# Side-chain changes in a nanobody against a Listeriaceae DNA-binding protein

The target is a DNA-binding protein from Listeriaceae, or possibly one domain of it.

Target sequence: MNEFQVIKTKGEYEPWWFFEDWQSDIEASFTYTEKTEAMTKYLEMARELVGTYPHHAAKKTVLLATWSEDETQYCEECDDDIQTFHGLILFQNGKVYEPTTEEKVLYFSFLEREIEEST

Starting nanobody, numbered sequentially along the chain: QVQLVETGGGLVQPGGSLRLSCTASGFTISNYLMRWVRQAPGKGLEWLSGIGALFGFTTYADSVKGRFTISRDNAKNTLYLQMNSLQPDDTAVYFCAANRGGGSPYSYPRRGDDYWGQGTQVTVSS

The predicted pose of the binder on its target:
């Protein structure tokens, strides 16, 4: 009945800008029936990504992007290099998980940055 | 036959409001990254706002945050920009644009395969 997914991506866009063909960017996907297991996995991977890359941003709490300016990919159609993003997503039953206010404060505050928050 | 058509521009007094519309034909706007961009007289293009395809995430340039609101009505295949508290320096031609690929969504489209509207003039004057 409940299905939680933790999805790691690599591609041209942060998760909040994805198009309907976003599944081609999936590097890894983990499925759980229990929220606690899924959230633990998400937070473990999020901490690893934030520790690995110098920049990160999060929207809707659980749409995470991390990147380094030095990691780009050549876009032949653009004749230019474009930024590579490493993303992380938490889904509940195919939809972006919406953490409670308590969960945001207790578990997700390390994803906040001075620069920008989503609406 | 892909087309974007902006409407709703006009003359408005400082402090006034306008709602711009951008109706698409030949494609479905919810499958595209949709943007509002403006060009003031003698200036370059200025990105104002965008709305993401899959999740509908909205974002705004600092210059318009709190005053402008982007939205879309998928049933009408129409993008909107509600503009409040207009001031003379908001005077510009306003364009909507659609793209599906490459580059930062926080700027105007740069690839030749992006779709643009013809623009609608907004003039804020006493």
């Amino acid at each position: 009945m409940n299905e939680f997914q933790v999805i790691k991506t690599k591609g041209e866009y942060e998760p909040w800008w994805f198009f309907e063909d976003w599944q081609s960017d999936i590097e890894a996907s983990f499925t759980y029936t229990e929220k606690t297991e899924a959230m633990t996995k998400y937070l473990e991977m999020a901490r690893e990504l934030v520790g690995t890359y110098p920049h990160h941003a999060a929207k809707k709490t659980v749409l995470l992007a991390t990147w380094s300016e030095d990691e780009t990919q050549y876009c032949e159609e653009c004749d230019d290099d474009i930024q590579t993003f490493h993303g992380l997503i938490l889904f509940q039953n195919g939809k972006v998980y919406e953490p409670t206010t308590e969960e945001k404060v207790l578990y997700f505050s390390f994803l906040e940055r001075e620069i920008e928050e989503s609406t | 036959q892909v087309q974007l058509v902006e409407t709703g521009g006009g003359l408005v007094q400082p402090g006034g409001s306008l709602r711009l519309s951008c109706t698409a034909s030949g494609f479905t706007i919810s499958n595209y990254l949709m943007r509002w961009v403006r060009q003031a007289p003698g200036k370059g293009l200025e990105w104002l706002s965008g709305i993401g395809a899959l999740f509908g995430f909205t974002t705004y340039a600092d210059s318009v945050k709190g005053r402008f609101t982007i939205s879309r009505d998928n049933a009408k295949n129409t993008l909107y920009l509600q503009m409040n508290s207009l001031q003379p320096d908001d005077t510009a031609v306003y364009f909507c644009a659609a793209n599906r690929g490459g580059g930062s969504p926080y700027s105007y489209p740069r690839r030749g395969d992006d779709y643009w509207g013809q623009g609608t003039q907004v003039t804020v004057s006493s």

All structures, and all verdicts on whether a change helps, harms or spares binding, are computed rather than measured.

Trial 1. F57->Y adds a hydroxyl to a ring in the binder's CDR2 loop that rests against target W16, W17 and K59. With this variant, binding is expected to decrease sharply relative to the starting design. No reliable bound arrangement emerges, so the contacts cannot explain why so small an addition costs so much in this setting. The change is not kept.

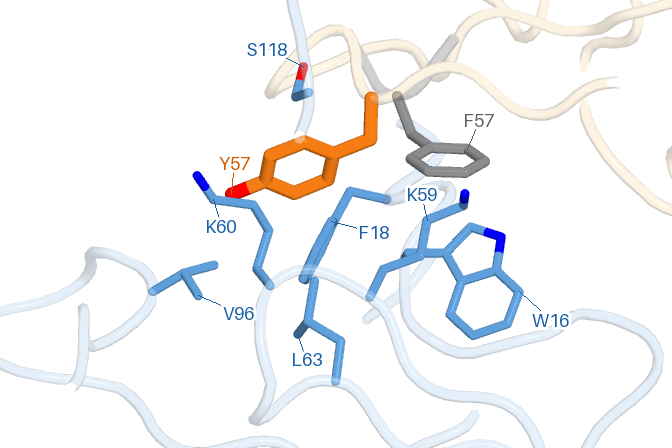
F57->Y near target W16, K59, K60 and L63, with the old side chain in gray, the new one in orange and target residues in blue. The close-ups each come from a single predicted structure, whose polar contacts are dashed; the description keeps to bonds found in a majority of the models.

Trial 2. L33->F + T58->S enlarges a CDR1 leucine lying on target W17 and F19 and trims a CDR2 threonine that has no lasting target contact. The pair is predicted to yield a binder roughly equivalent to the start. Binder F33 keeps both partners and reaches target Y13, and S58 forms a backbone hydrogen bond with target T119. Among other adjustments, binder Y106 loses its hydrogen bond to target W17. Gains and losses may cancel, and the starting design stays.

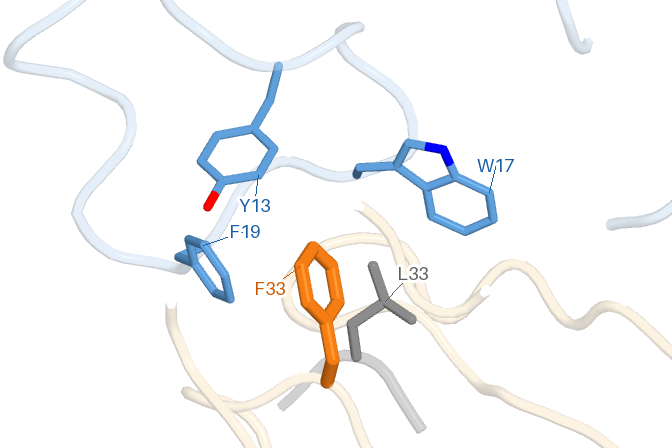
L33->F beside target Y13, W17 and F19.

Trial 3. R100->H replaces a CDR3 arginine that leans on target F19 and forms salt bridges with target E20 and D21. Predicted binding goes down steeply, and the complex cannot be modelled with confidence. Histidine is shorter and mostly uncharged at neutral pH, so it probably cannot pair with the two carboxylates as arginine does. R100 is retained.

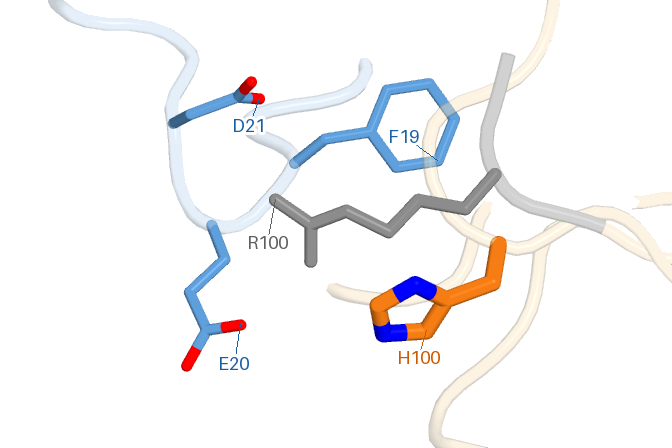
R100->H beside target F19, E20 and D21.

Trial 4. N99->Y + R100->F puts two aromatic rings into CDR3, where N99 only grazes target F19 and R100 pairs with target E20 and D21. Where these changes are made, computed affinity falls far below that of the start. No dependable placement is found. Phenylalanine cannot form salt bridges, which again suggests a need for positive charge at binder position 100, although the tyrosine may share the blame. Both are dropped.

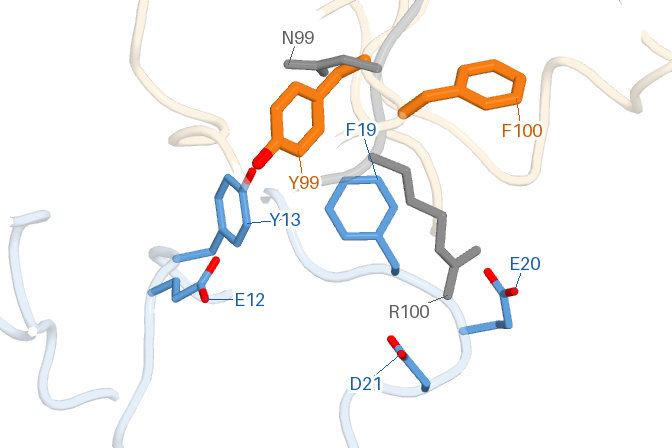
N99->Y + R100->F, overlaid on the earlier design's pose, with target E12, Y13, F19, E20 and D21.

Trial 5. N31->Y + Y32->D alters two CDR1 residues at the rim of the interface: both brush target F19, and N31 also brushes E20. Against the best design so far, the prediction is much weaker binding, with no settled geometry. A new carboxylate near the target's acidic loop could be repelled, or CDR1 could change shape, but the faint original contacts do not settle the cause. Neither change is carried forward.

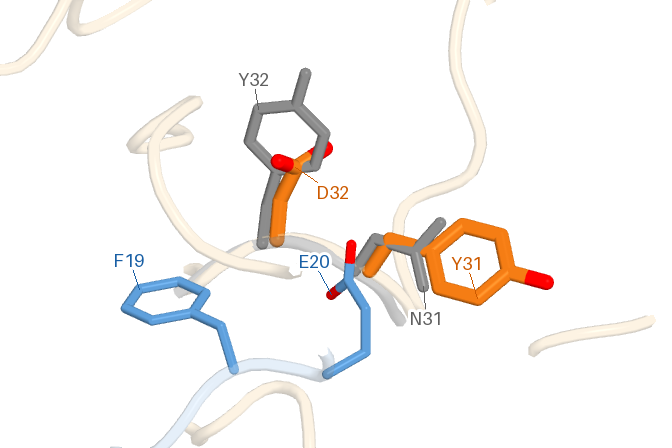
N31->Y + Y32->D, overlaid on the earlier design's pose, with target F19 and E20.

Trial 6. F55->D + P105->W changes both CDR2 and CDR3. Binder F55 sits among target P15, W16, F18, L63, F91 and V96, with a backbone hydrogen bond to K60, while binder P105 lies against target Y13 and W17. The variant is modelled as strongly affinity-reducing and is set aside. Its contacts cannot be assigned. Burying a charge in a hydrophobic pocket is a likely penalty, and the bulky tryptophan may add another.

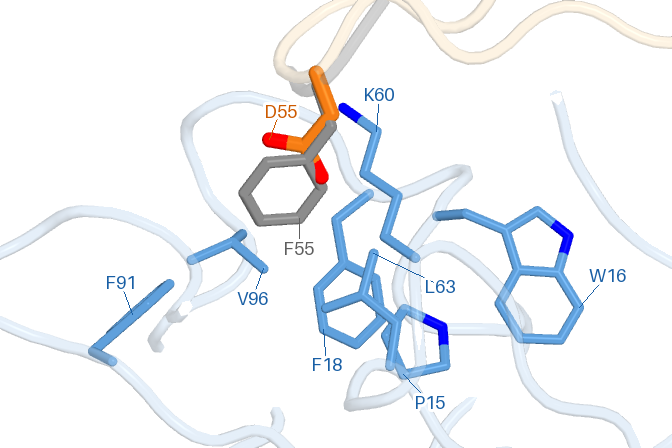
F55->D, overlaid on the earlier design's pose, among target P15, W16, F18, L63, F91 and V96.

Trial 7. N31->D + F55->G makes the rim asparagine near target F19 and E20 acidic and removes the binder's ring from that same pocket. Binding is expected to decrease greatly relative to the start, and no clear docking results. Glycine presumably leaves the pocket empty and loosens CDR2, while the aspartate may be unwelcome beside target E20. The two effects cannot be separated, and the pair is discarded.

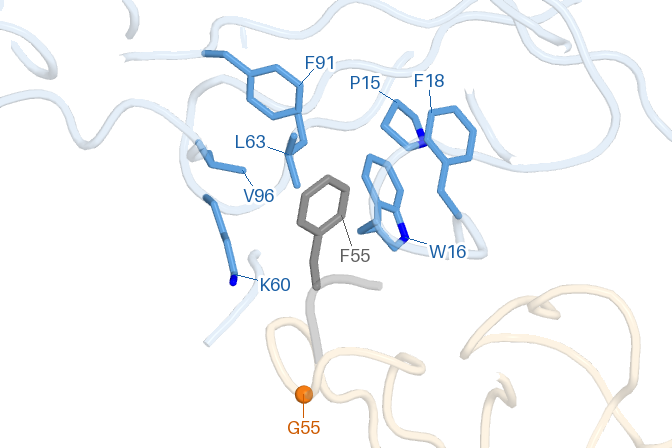
F55->G, overlaid on the earlier design's pose, among target P15, W16, F18, L63, F91 and V96.

Trial 8. G50->S + A53->G adds a small side chain where CDR2 skims target W17 and removes a methyl group that rests on target F19. Together they are predicted to yield a looser binder, by a plain rather than a large margin. The bound arrangement is uncertain. Serine may crowd the tryptophan, or the missing methyl may leave a gap over the phenylalanine. The start remains the best design so far.

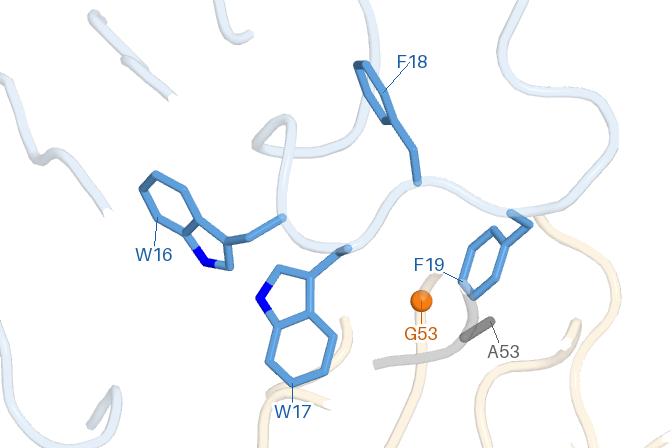
A53->G beside target W16, W17, F18 and F19.

Trial 9. N31->S + L54->K changes the rim asparagine along with a CDR2 leucine that nestles against target F18, F19 and W22 and shares a backbone hydrogen bond with F18. Computed binding goes down markedly, leaving no trustworthy complex to inspect. Lysine's charged tip is probably a poor match for three aromatic rings, though the serine is not tested alone. Neither is kept.

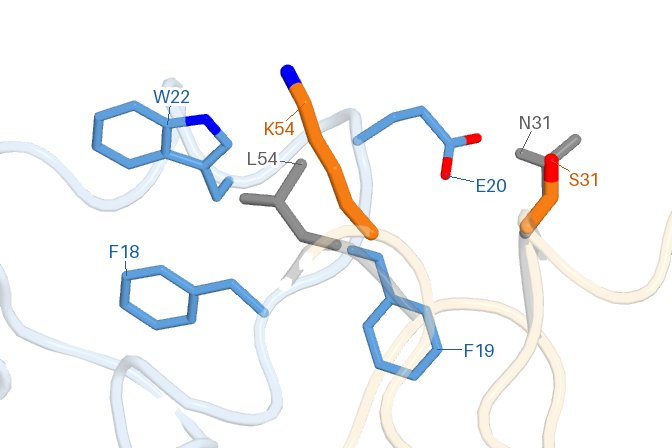
N31->S + L54->K, overlaid on the earlier design's pose, with target F18, F19, E20 and W22.

Trial 10. F55->L + R111->L substitutes leucine for both the binder's pocket phenylalanine and a CDR3 arginine that lies against target E77 and C78. With these changes, predicted affinity drops a long way, and the binder has no well-defined position. Leucine is hydrophobic but smaller than phenylalanine and may underfill the pocket. Losing a positive charge near target E77 could also matter. The start stands.

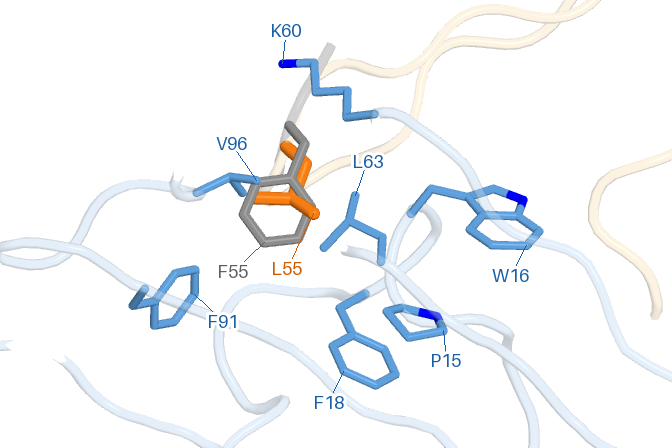
F55->L among target P15, W16, F18, L63, F91 and V96.

Trial 11. N99->S + P105->A shrinks two CDR3 residues, the asparagine that grazes target F19 and the proline on target Y13 and W17. Against the best design so far, the prediction is stronger binding. Binder S99 still only grazes target F19, A105 touches just W17, and binder R111 gains a salt bridge with target E77. Smaller residues may let the loop settle more favorably, but neither can be credited alone. Both changes are carried forward.

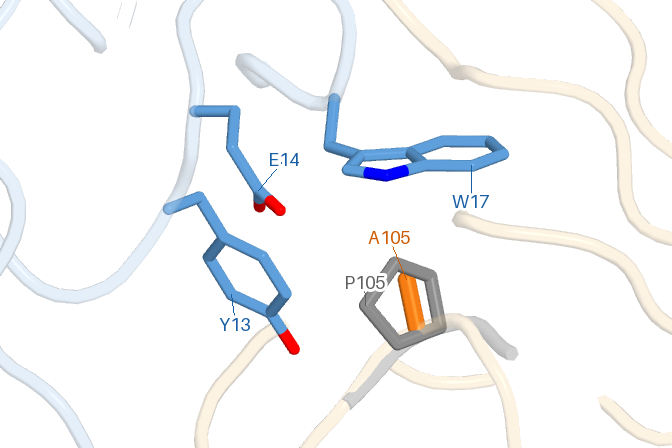
P105->A beside target Y13, E14 and W17.

Trial 12. L54->G + G112->Y strips away the CDR2 side chain that meets target F18, F19 and W22, and adds a ring where CDR3 skims target E77. Relative to the trial 11 design, this is computed to be a severely affinity-reducing pair. No credible complex is obtained. As in trial 9, losing the leucine's fit against the aromatic cluster is a plausible cause, though the tyrosine could also disturb CDR3. The pair is dropped.

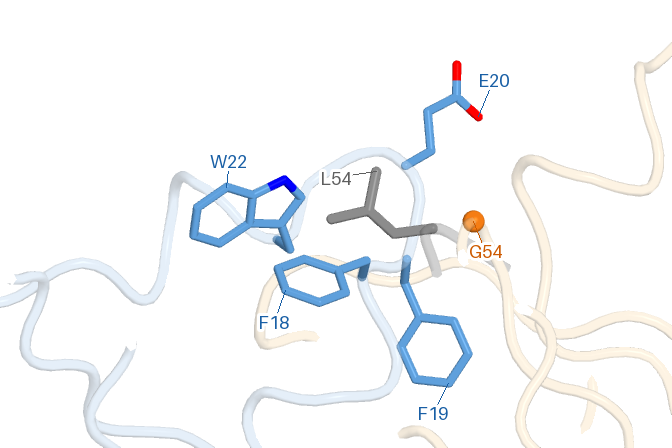
L54->G beside target F18, F19, E20 and W22.

Trial 13. G52->S + S99->L enlarges a CDR2 glycine in light contact with target W16 and W17, and the CDR3 serine near target F19. Binding is expected to decrease greatly relative to the best design so far. Binder S52 hydrogen-bonds to the backbone of target W16 and presses on W17, while L99 just reaches target Y13 and F19. However, the binder shifts: its R100 loses the salt bridge to target D21, and its F55 loses contact with target F18. The added bulk may displace the binder at a cost that one hydrogen bond cannot repay. Neither change is adopted.

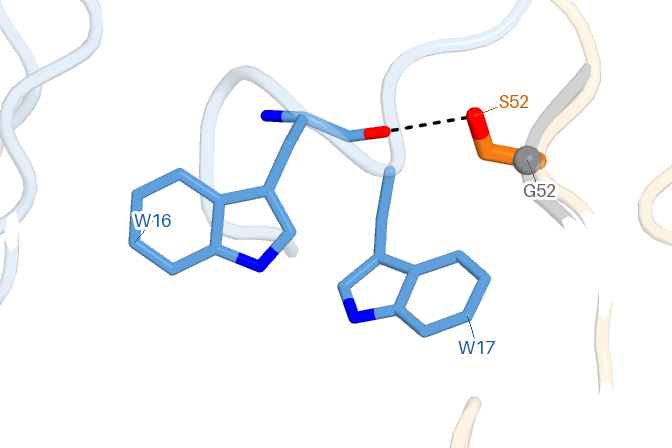
G52->S beside target W16 and W17.

Trial 14. F57->Y is now made in the design carrying S99 and A105, where binder F57 touches only target W16. Applied here, it is predicted to yield a tighter binder. Y57 contacts target W16, K59, K60 and L63, and binder T58 gains a backbone hydrogen bond to K59, although binder F55 loses contact with target W16 and F18. A ring with a polar tip plausibly suits this border between hydrophobic residues and lysines. Since the same change fares badly in trial 1, its value evidently depends on the CDR3 changes, perhaps through how they seat the binder. Y57 is kept.

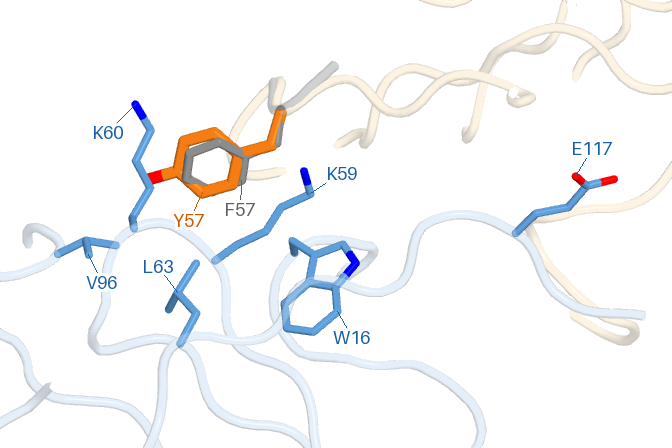
F57->Y near target W16, K59, K60 and L63.

Trial 15. Y108->V + P109->S replaces two CDR3 residues that have no persistent contact with the target. Modelled binding goes up relative to the trial 14 design. Neither new residue engages the target, and binder R111 stops resting against target E77, so the contacts do not explain the gain. An indirect effect on loop shape is possible. Both changes join the best design so far.

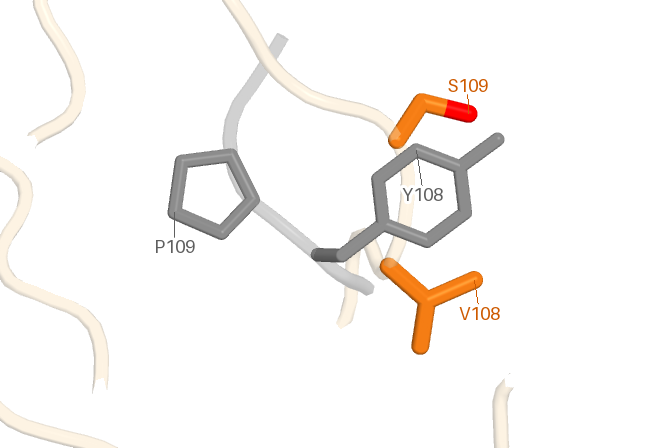
Y108->V + P109->S, with no target residue close enough to be drawn.

Trial 16. L54->I + A105->P swaps the leucine on target F18, F19 and W22 for its isomer and restores proline where alanine meets target Y13 and W17. Where both are made, predicted affinity falls steeply. Binder I54 keeps the leucine's contacts and adds target E20, while P105 touches only W17. Despite some gains elsewhere, binder Y57 leaves target L63, and binder T58 and T59 lose their hydrogen bonds to target K59. Isoleucine branches next to the backbone and proline constrains it, so either might reposition the loops. Both are rejected.

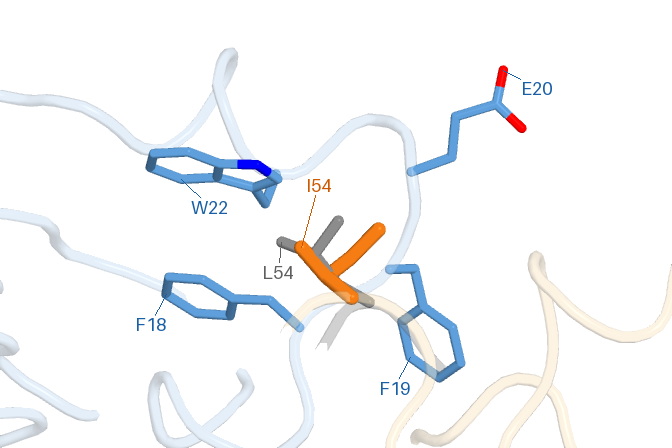
L54->I beside target F18, F19, E20 and W22.

Trial 17. Y32->W + S99->M enlarges a CDR1 and a CDR3 residue, each in marginal contact with target F19. Against the best design so far, predicted binding is about equivalent. Binder W32 remains marginal, and M99 now lies against target Y13. Both positions appear to have room for these larger side chains, without a net benefit, and the pair is not carried forward.

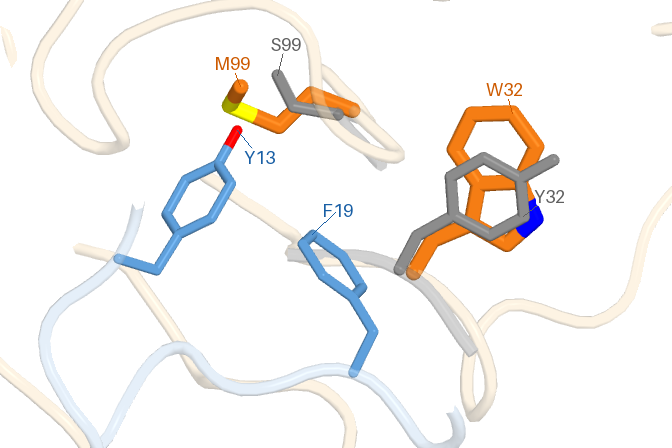
Y32->W + S99->M beside target Y13 and F19.

The best design overall comes from trial 15 and carries F57->Y + N99->S + P105->A + Y108->V + P109->S. It is predicted to bind far better than the start, and its interface is modelled with confidence.

Final sequence: QVQLVETGGGLVQPGGSLRLSCTASGFTISNYLMRWVRQAPGKGLEWLSGIGALFGYTTYADSVKGRFTISRDNAKNTLYLQMNSLQPDDTAVYFCAASRGGGSAYSVSRRGDDYWGQGTQVTVSS

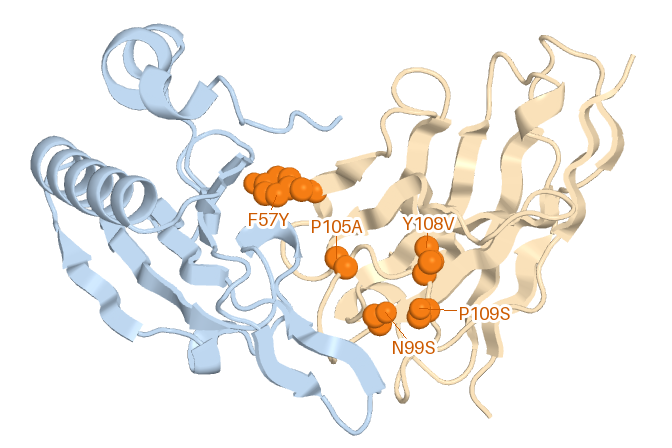
The whole final complex, with the target in pale blue, the binder in pale orange and the side chains that differ from the start as orange spheres.

Against this target, the predictions favor a binder that covers the aromatic stretch from Y13 to W22 with closely fitting hydrophobic groups and meets its acidic residues with a positive charge. Three binder positions appear central: leucine at 54 against target F18, F19 and W22, phenylalanine at 55 against target P15, F91 and V96, and arginine at 100 pairing with target E20 and D21. Only the arginine is tested by a single change. Around them, binder L33, W47, T59, A105 and Y106 surround target W17, and the backbone of binder glycines 101 to 103 hydrogen-bonds to target E12 and Y13.

The predictions also favor the small pair S99 and A105 in the binder, tyrosine at 57 once that pair is present, and V108 with S109 away from the contact surface. They disfavor variants that remove the charge at 100, put charged or smaller residues at 54 or 55, or gain a local contact while losing established salt bridges and hydrogen bonds to target D21 or K59.